# A nanobody against DNA ligase from Tetragenococcus muriaticus

Target sequence, possibly one domain of the ligase: MAEVDSVFKDQTVVLTGKLNHYTRADAKNRIENLGGKVTESVSQSTDIVVAGEDAGSKLTKAQDLNITVWNEDQMVEAFEDSST

Starting nanobody: QVQLQESGGGLVQTGGSLRLSCKASGRTRLLNAIAWSRQAPGKQREFVASINVAFGFTYYSGSVKGRFTVSRDNAKETVYLQMNDLKPEDSAVYYCAANVPGLRRRRGGDYDYWGRGTQVTVSS

In silico complex, binder last:
Amino acid sequence: MAEVDSVFKDQTVVLTGKLNHYTRADAKNRIENLGGKVTESVSQSTDIVVAGEDAGSKLTKAQDLNITVWNEDQMVEAFEDSST
Amino acid sequence: QVQLQESGGGLVQTGGSLRLSCKASGRTRLLNAIAWSRQAPGKQREFVASINVAFGFTYYSGSVKGRFTVSRDNAKETVYLQMNDLKPEDSAVYYCAANVPGLRRRRGGDYDYWGRGTQVTVSS
């Protein structure tokens, strides 16, 4: 398809904490294939933070900046919802 | 694909308390937040409070901070707004709203899904 139709399209995503269903590399690849961009730092330009276990300071920063925060199960659901 | 249904509105005296409920149903698993907004006659709709679905952190407008508390019962997919120390200026239709990342735009009224609203009237 020329355009990707997903919640990740044109979204800047930060992954943090330990993921149980994906490695960070696999999650990054899947997000990028769905039209998203994965960065390492949380900033005001970050659209989504996906927080696994022991997420630490990046989760706190996302909360302080009022950035969308998902857990890993929500990310996985979004991956599956995009594939129909 | 998300339905939101508010309840708990009514008439209450100044200084009183009221608890609103918002039940979410349908495809709720990708929601970022569930929020409360309100609209008084002749005024623009304004943000009241919100709660993040995954982690439970909360946000409040300055006009209600310290008086209102938003909370969530995960088992029932229900969000509550506990309103204490009510004032006549809190009288409004209160709406439940929710958003999904990527559909959206801005905060403060840019929600993807809205309920029908419930009337809160605070008498002097």

The site centres on the target's strand residues T68, V69 and W70, with I48, A51 and loop residues such as N66 and N71 nearby. Helices contribute L59 and Q63 near the binder's CDR2, and Q74, E77, A78 and D81 near CDR1. Numbering is sequential along each chain and follows no antibody scheme.

All structures and changes in binding here are computed, not measured. Each candidate is made from the best design so far, called the reference, and compared with it. Edits always name binder residues.

## CDR1 and CDR3 around W70

L31Q replaces a leucine whose backbone hydrogen-bonds to the target's Q74. By the model's reckoning, the variant is a weaker binder than the reference, and it has no reliable pose. Glutamine could make the same backbone bond, so the hydrophobic side chain may help shape the loop.

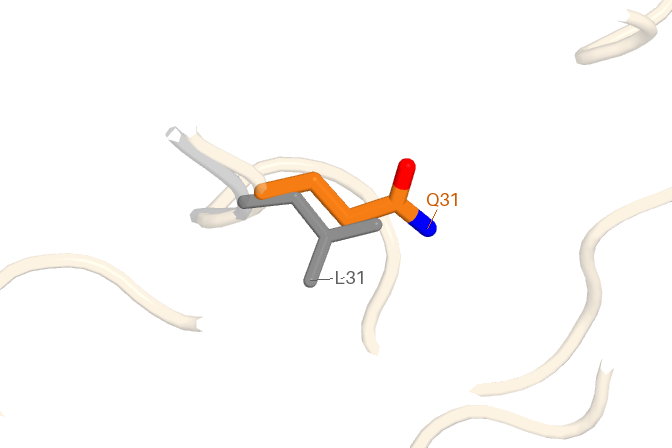
L31Q, with no target residue near enough to draw; close-ups show old side chains in gray, new ones in orange and target residues in blue. Dashes in these pictures mark polar contacts in a single prediction; a bond that most other predictions lack is treated as absent in the text.

L30G/P101L changes both residues that meet the target's W70 from CDR1 and CDR3. L30 also touches target Q74, E77 and A78, and P101 touches I48 and T68. The predicted interaction loses strength, and the binder's placement becomes uncertain. Lost nonpolar contact or looser loops could be responsible, but the edits cannot be separated.

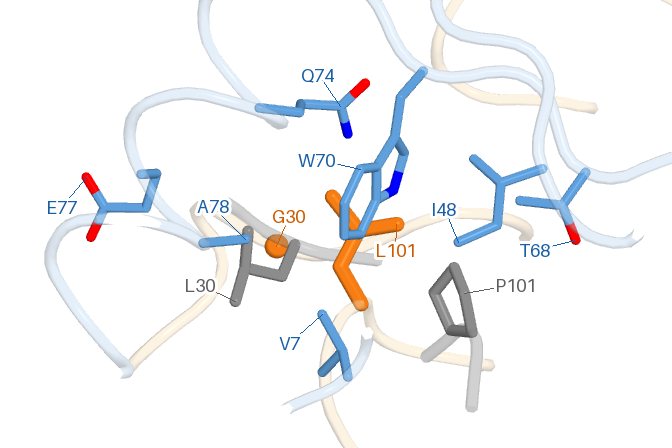
L30G/P101L laid onto the reference pose, with target V7, I48, T68, W70, Q74, E77 and A78.

## CDR2 and the helix facing CDR1

Y59R replaces a tyrosine that hydrogen-bonds to the backbone of target Q63 and both touches and hydrogen-bonds to N66. In a word, the prediction is better, and this becomes the reference. Arginine keeps the Q63 bond and the N66 contact but loses the N66 hydrogen bond, while binder F57 slips off target L59. These contacts do not explain the gain, though a positive charge may suit the nearby target D64.

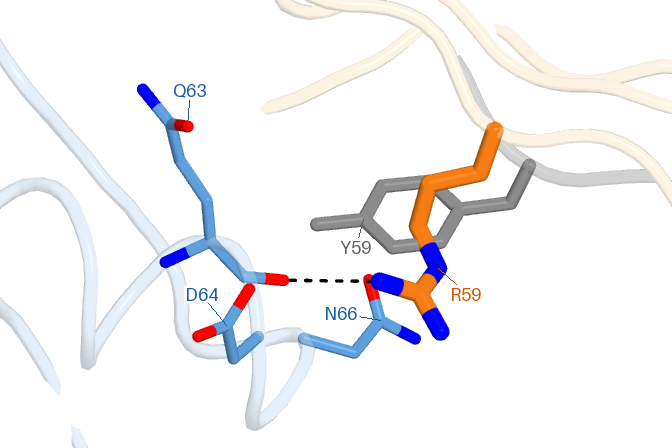
Y59R with target Q63, D64 and N66.

L31I/F55M alters the leucine bonded to target Q74 and a phenylalanine lying against target A51, V69, W70 and N71. This candidate is predicted to bind far less tightly. I31 keeps the backbone bond, but M55 reaches only V69. The shrunken contact may contribute, though neither edit is tested alone.

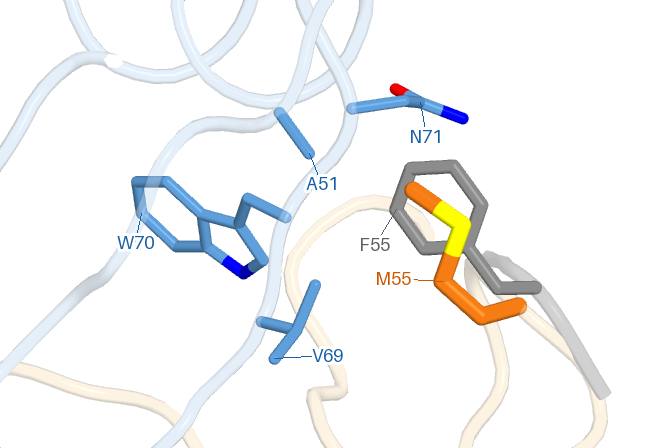
F55M with target A51, V69, W70 and N71.

R29F/F55M pairs the same methionine with a change to R29, which touches and forms a salt bridge with target E77 and bonds through its backbone to Q74. The modelled grip loosens. F29 keeps the backbone bond and lies along target E77, A78 and D81, while M55 touches only A51. Binder L30 shifts from target Q74 and E77 toward V7, and binder R59 leaves N66. Sparse contact at 55 is again a possible cost.

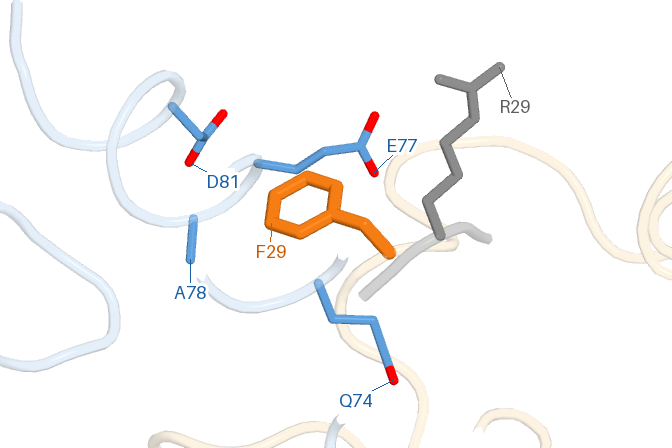
R29F with target Q74, E77, A78 and D81.

F55R/G102A changes that phenylalanine and a glycine whose backbone bonds to target Q11. The model rates it a weaker binder. A102 keeps the bond. R55 touches target A51 and hydrogen-bonds to the backbones of A51 and G52, but gives up V69, W70 and N71. The new bonds may not repay putting a charge on a largely nonpolar patch.

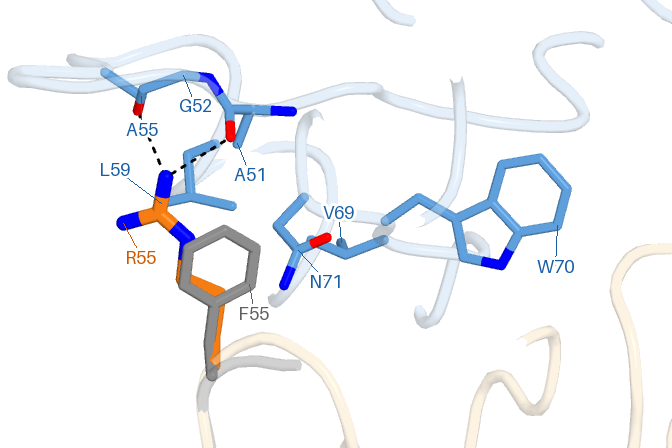
F55R with target A51, G52, A55, L59, V69, W70 and N71.

R29F/L31I edits the arginine bridged to target E77 and its neighbour, both bonded by their backbones to Q74. The computed interaction gains strength, and the pair is carried forward. Both backbone bonds survive, and F29 spreads across target E77, A78 and D81. Binder L30 again trades Q74 and E77 for V7, and F55 loses W70. A ring covering the helix may be worth more than an exposed salt bridge, though I31 could share the credit. Both edits fared worse alongside F55M, which casts suspicion on methionine in those candidates.

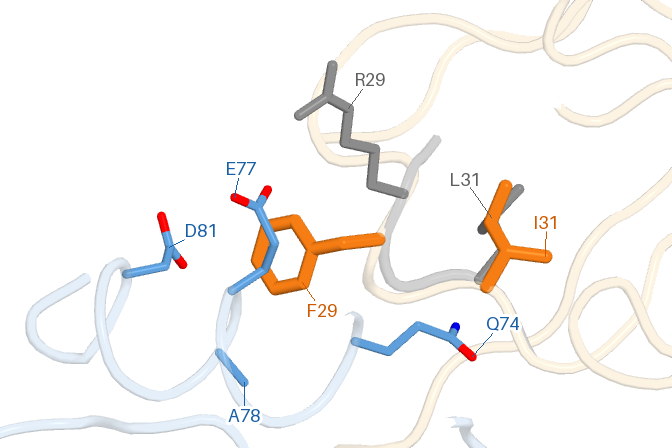
R29F/L31I with target Q74, E77, A78 and D81.

## Positions 55 and 57 near the target's L59

F57T/P101L replaces a ring that in this reference touches target L59 and Q63, and the proline against I48, T68 and W70. The predicted verdict is far worse, with no dependable pose. Threonine offers less surface and leucine lacks proline's rigidity, so either could be at fault.

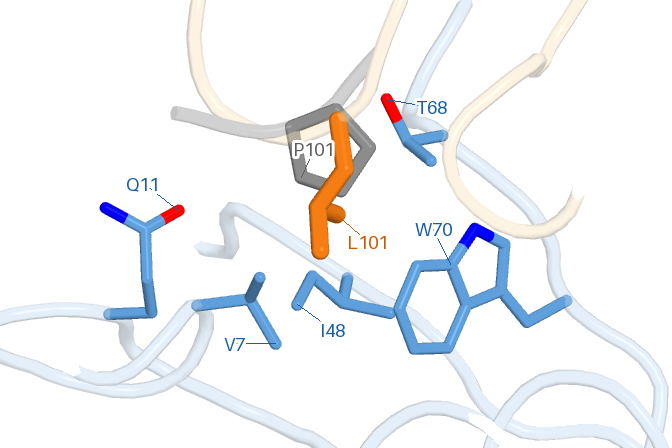
P101L with target V7, Q11, I48, T68 and W70.

F55V/G108D changes the ring against target A51, V69 and N71, and a glycine that only grazes N66. The variant is expected to bind much less tightly. V55 touches target L59 and V69 but misses A51 and N71, and D108 remains marginal. Valine may be too short, and an added negative charge may be unwelcome on an acidic target.

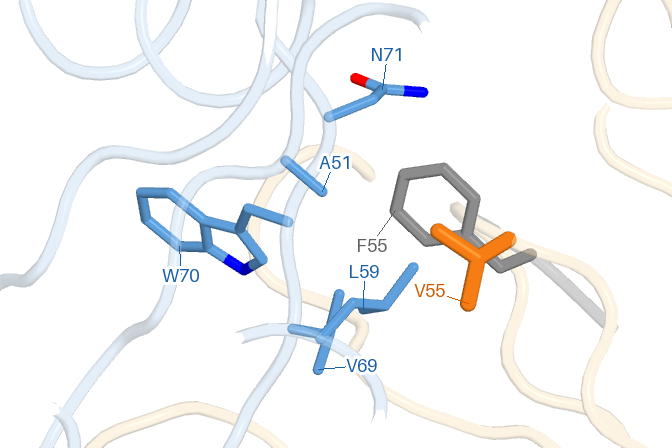
F55V with target A51, L59, V69, W70 and N71.

F55M/F57Y edits both CDR2 phenylalanines, the first touching target A51, V69 and N71 and the second L59 and Q63. The predicted grip tightens, making this the reference. M55 now spans target A51, L59 and N71, and Y57 touches Q63. Methionine makes broader contact than in its earlier appearances, so its value probably depends on its neighbours, perhaps Y57 or the revised CDR1.

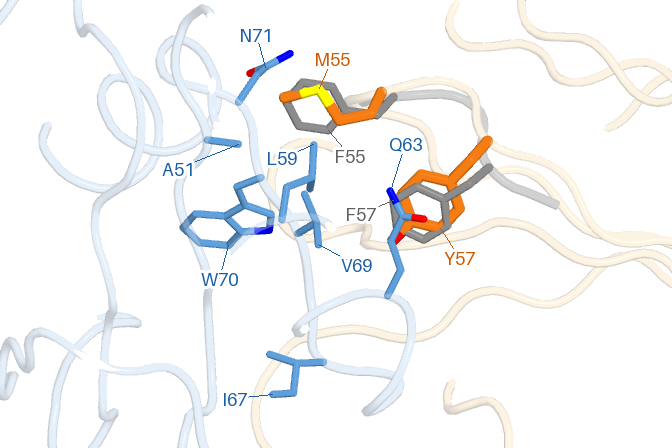
F55M/F57Y with target A51, L59, Q63, I67, V69, W70 and N71.

## The flanks of the central strand

F29R/D110P restores arginine in place of the ring along target E77, A78 and D81, and changes a CDR3 aspartate with no lasting target contact. In the model this is a far weaker binder, without a settled pose. Arginine was compatible with a pose earlier, so proline distorting CDR3 is plausible, on top of losing the ring.

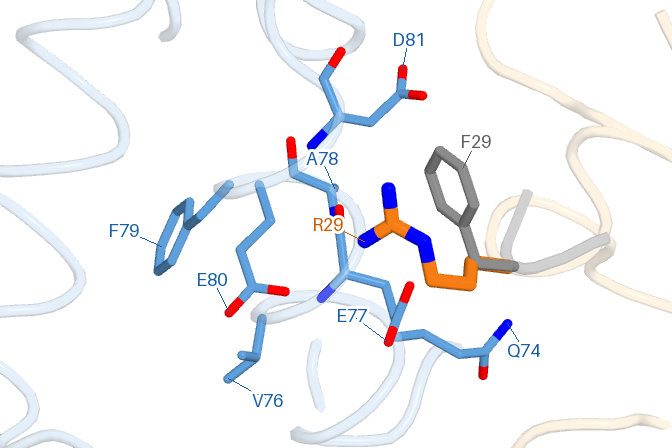
F29R laid onto the reference pose, with target Q74, V76, E77, A78, F79, E80 and D81.

F29L/Y57R replaces that same ring and the tyrosine against target Q63. The predicted interaction loses much of its strength, and no trustworthy pose emerges. Removing an aromatic from each flank may leave too little flat contact.

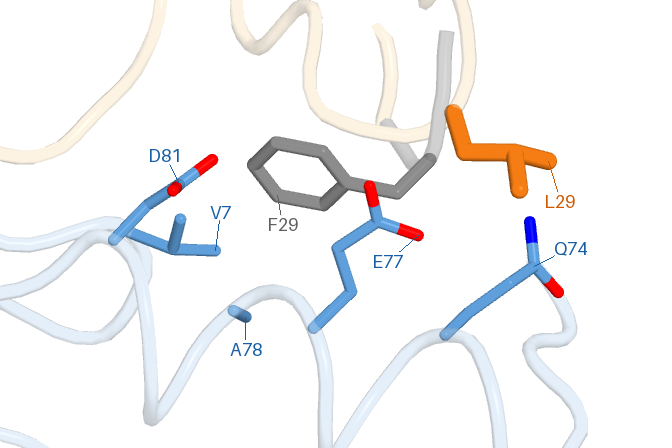
F29L with target V7, Q74, E77, A78 and D81.

A54Y/Y57T changes an alanine tucked against target W70 and N71, and the tyrosine against Q63. The forecast, in short, is far worse. The binder cannot be placed with confidence. Tyrosine may crowd position 54 while threonine leaves a gap at 57.

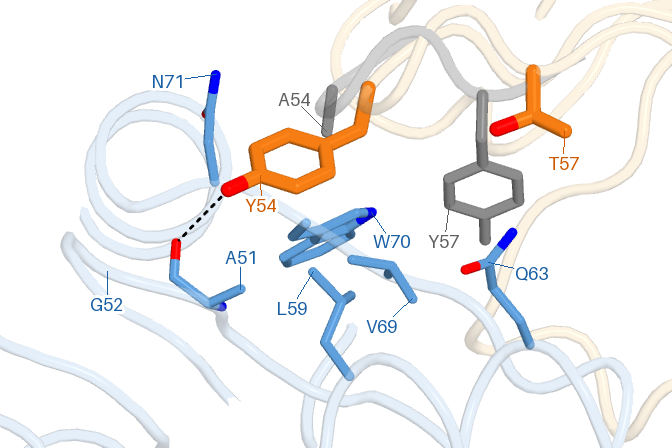
A54Y/Y57T with target A51, G52, L59, Q63, V69, W70 and N71.

R27M/Y57S replaces the arginine bridged to target D81 and the tyrosine against Q63. Binding is computed to be far less tight, and the pose is unresolved. Methionine cannot form the salt bridge and serine has little surface to offer, but their separate costs are unknown.

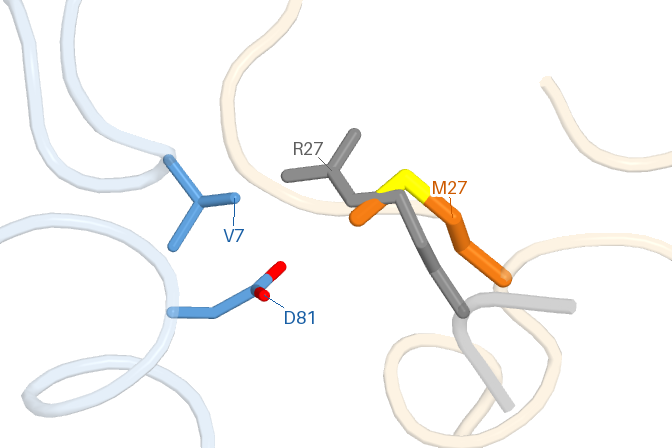
R27M with target V7 and D81.

## CDR3 and the surrounding contacts

P101R/R105L changes the proline against target I48, T68 and W70, and an arginine with no persistent target contact. The modelled grip loosens sharply, leaving no convincing pose. A long, charged side chain probably fits poorly on the patch that proline covers, although R105L may contribute.

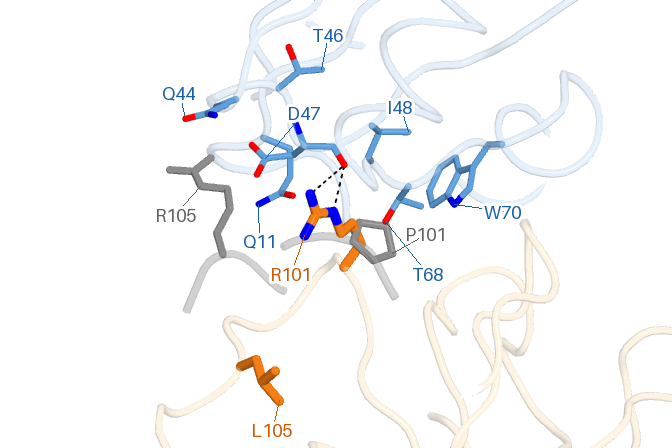
P101R/R105L with target Q11, Q44, T46, D47, I48, T68 and W70.

F29L/A54Y alters the ring along target E77, A78 and D81 and the alanine beside W70 and N71. The model makes this a much weaker binder and finds no clear placement. Y57 is intact here, so keeping it does not offset the likely loss of coverage at 29 or crowding at 54.

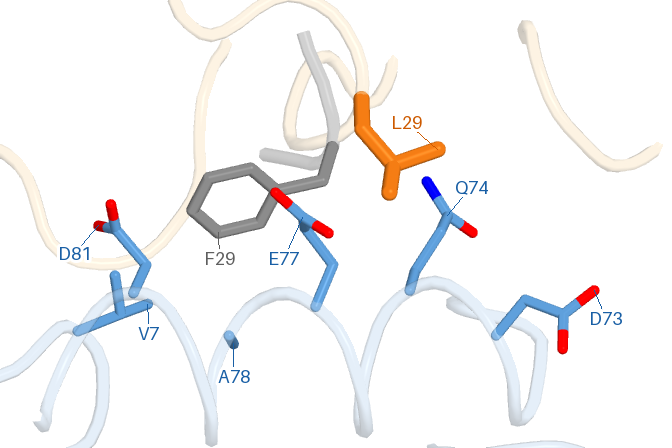
F29L with target V7, D73, Q74, E77, A78 and D81.

F29L/Y57L puts leucine in place of the rings facing the target's E77 helix and Q63. The computed interaction weakens greatly, and the pose is again in doubt. Both positions remain hydrophobic, which suggests that ring size or shape matters at one or both.

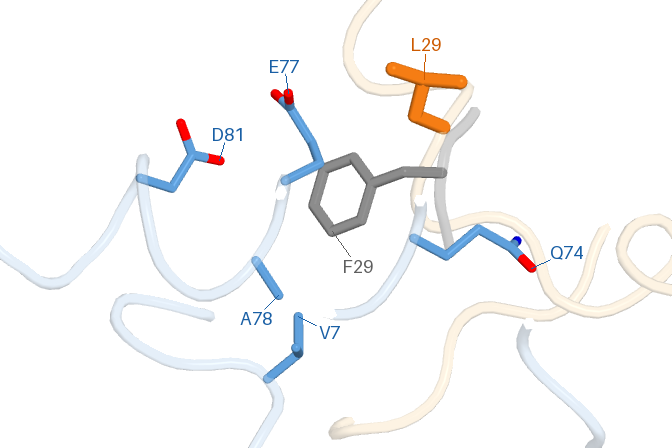
F29L with target V7, Q74, E77, A78 and D81.

P101N changes only the proline against target I48, T68 and W70. The prediction comes out far worse, with no secure pose. This isolates position 101. Since candidates with leucine and arginine there also lost ground, proline probably supplies both a compact nonpolar contact and a restraint on the loop.

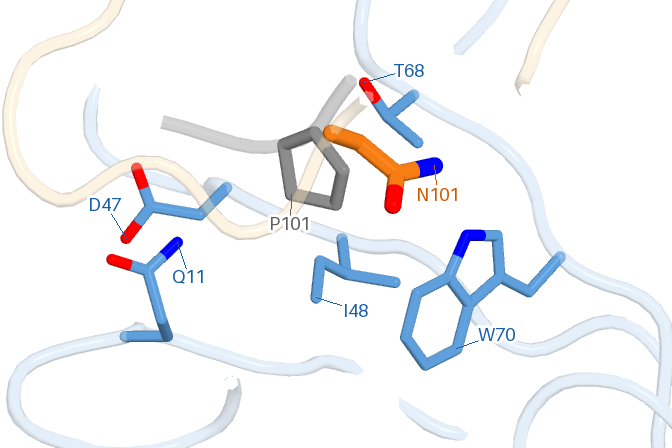
P101N with target Q11, D47, I48, T68 and W70.

## The resulting interface

The best design overall carries R29F/L31I/F55M/F57Y/Y59R. It is predicted to bind far better than the start, with a confidently modelled interface.

Its sequence: QVQLQESGGGLVQTGGSLRLSCKASGRTFLINAIAWSRQAPGKQREFVASINVAMGYTRYSGSVKGRFTVSRDNAKETVYLQMNDLKPEDSAVYYCAANVPGLRRRRGGDYDYWGRGTQVTVSS

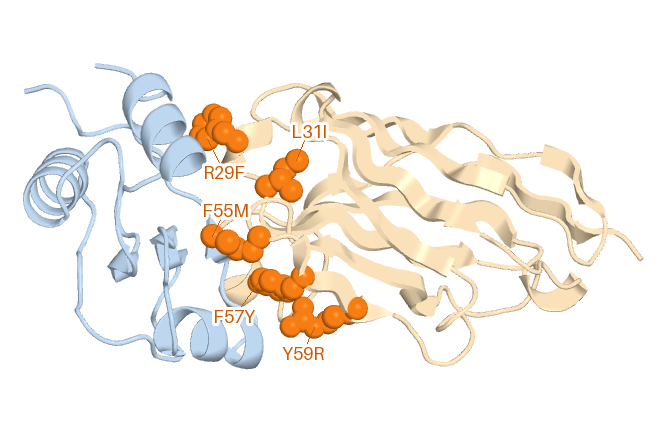
The final complex, with the target in pale blue, the binder in pale orange and side chains that differ from the start as orange spheres.

## What the target wants

The predictions favor compact nonpolar side chains around the target's W70, supplied by binder L30, A54 and P101, with the firmest evidence for the proline. Binder N32 and N52 hydrogen-bond to the backbone of target V69 and were never varied.

Along the acidic helix, the favored arrangement has binder F29 over target E77, A78 and D81, R27 bridging to D81, and a hydrophobic residue at 31. The backbones of 29 and 31 bond to target Q74. In CDR2, the predictions favor arginine at 59 and an aromatic at 57, both meeting target Q63, with a long nonpolar side chain at 55. Methionine succeeds there only in the design that also has Y57, F29 and I31.

They disfavor replacing P101 and putting glutamine at 31. The other warnings come from paired edits and are less certain: leucine at 29, glycine at 30, bulk at 54, valine or arginine at 55, a non-aromatic residue at 57, proline at 110, and loss of the R27 salt bridge.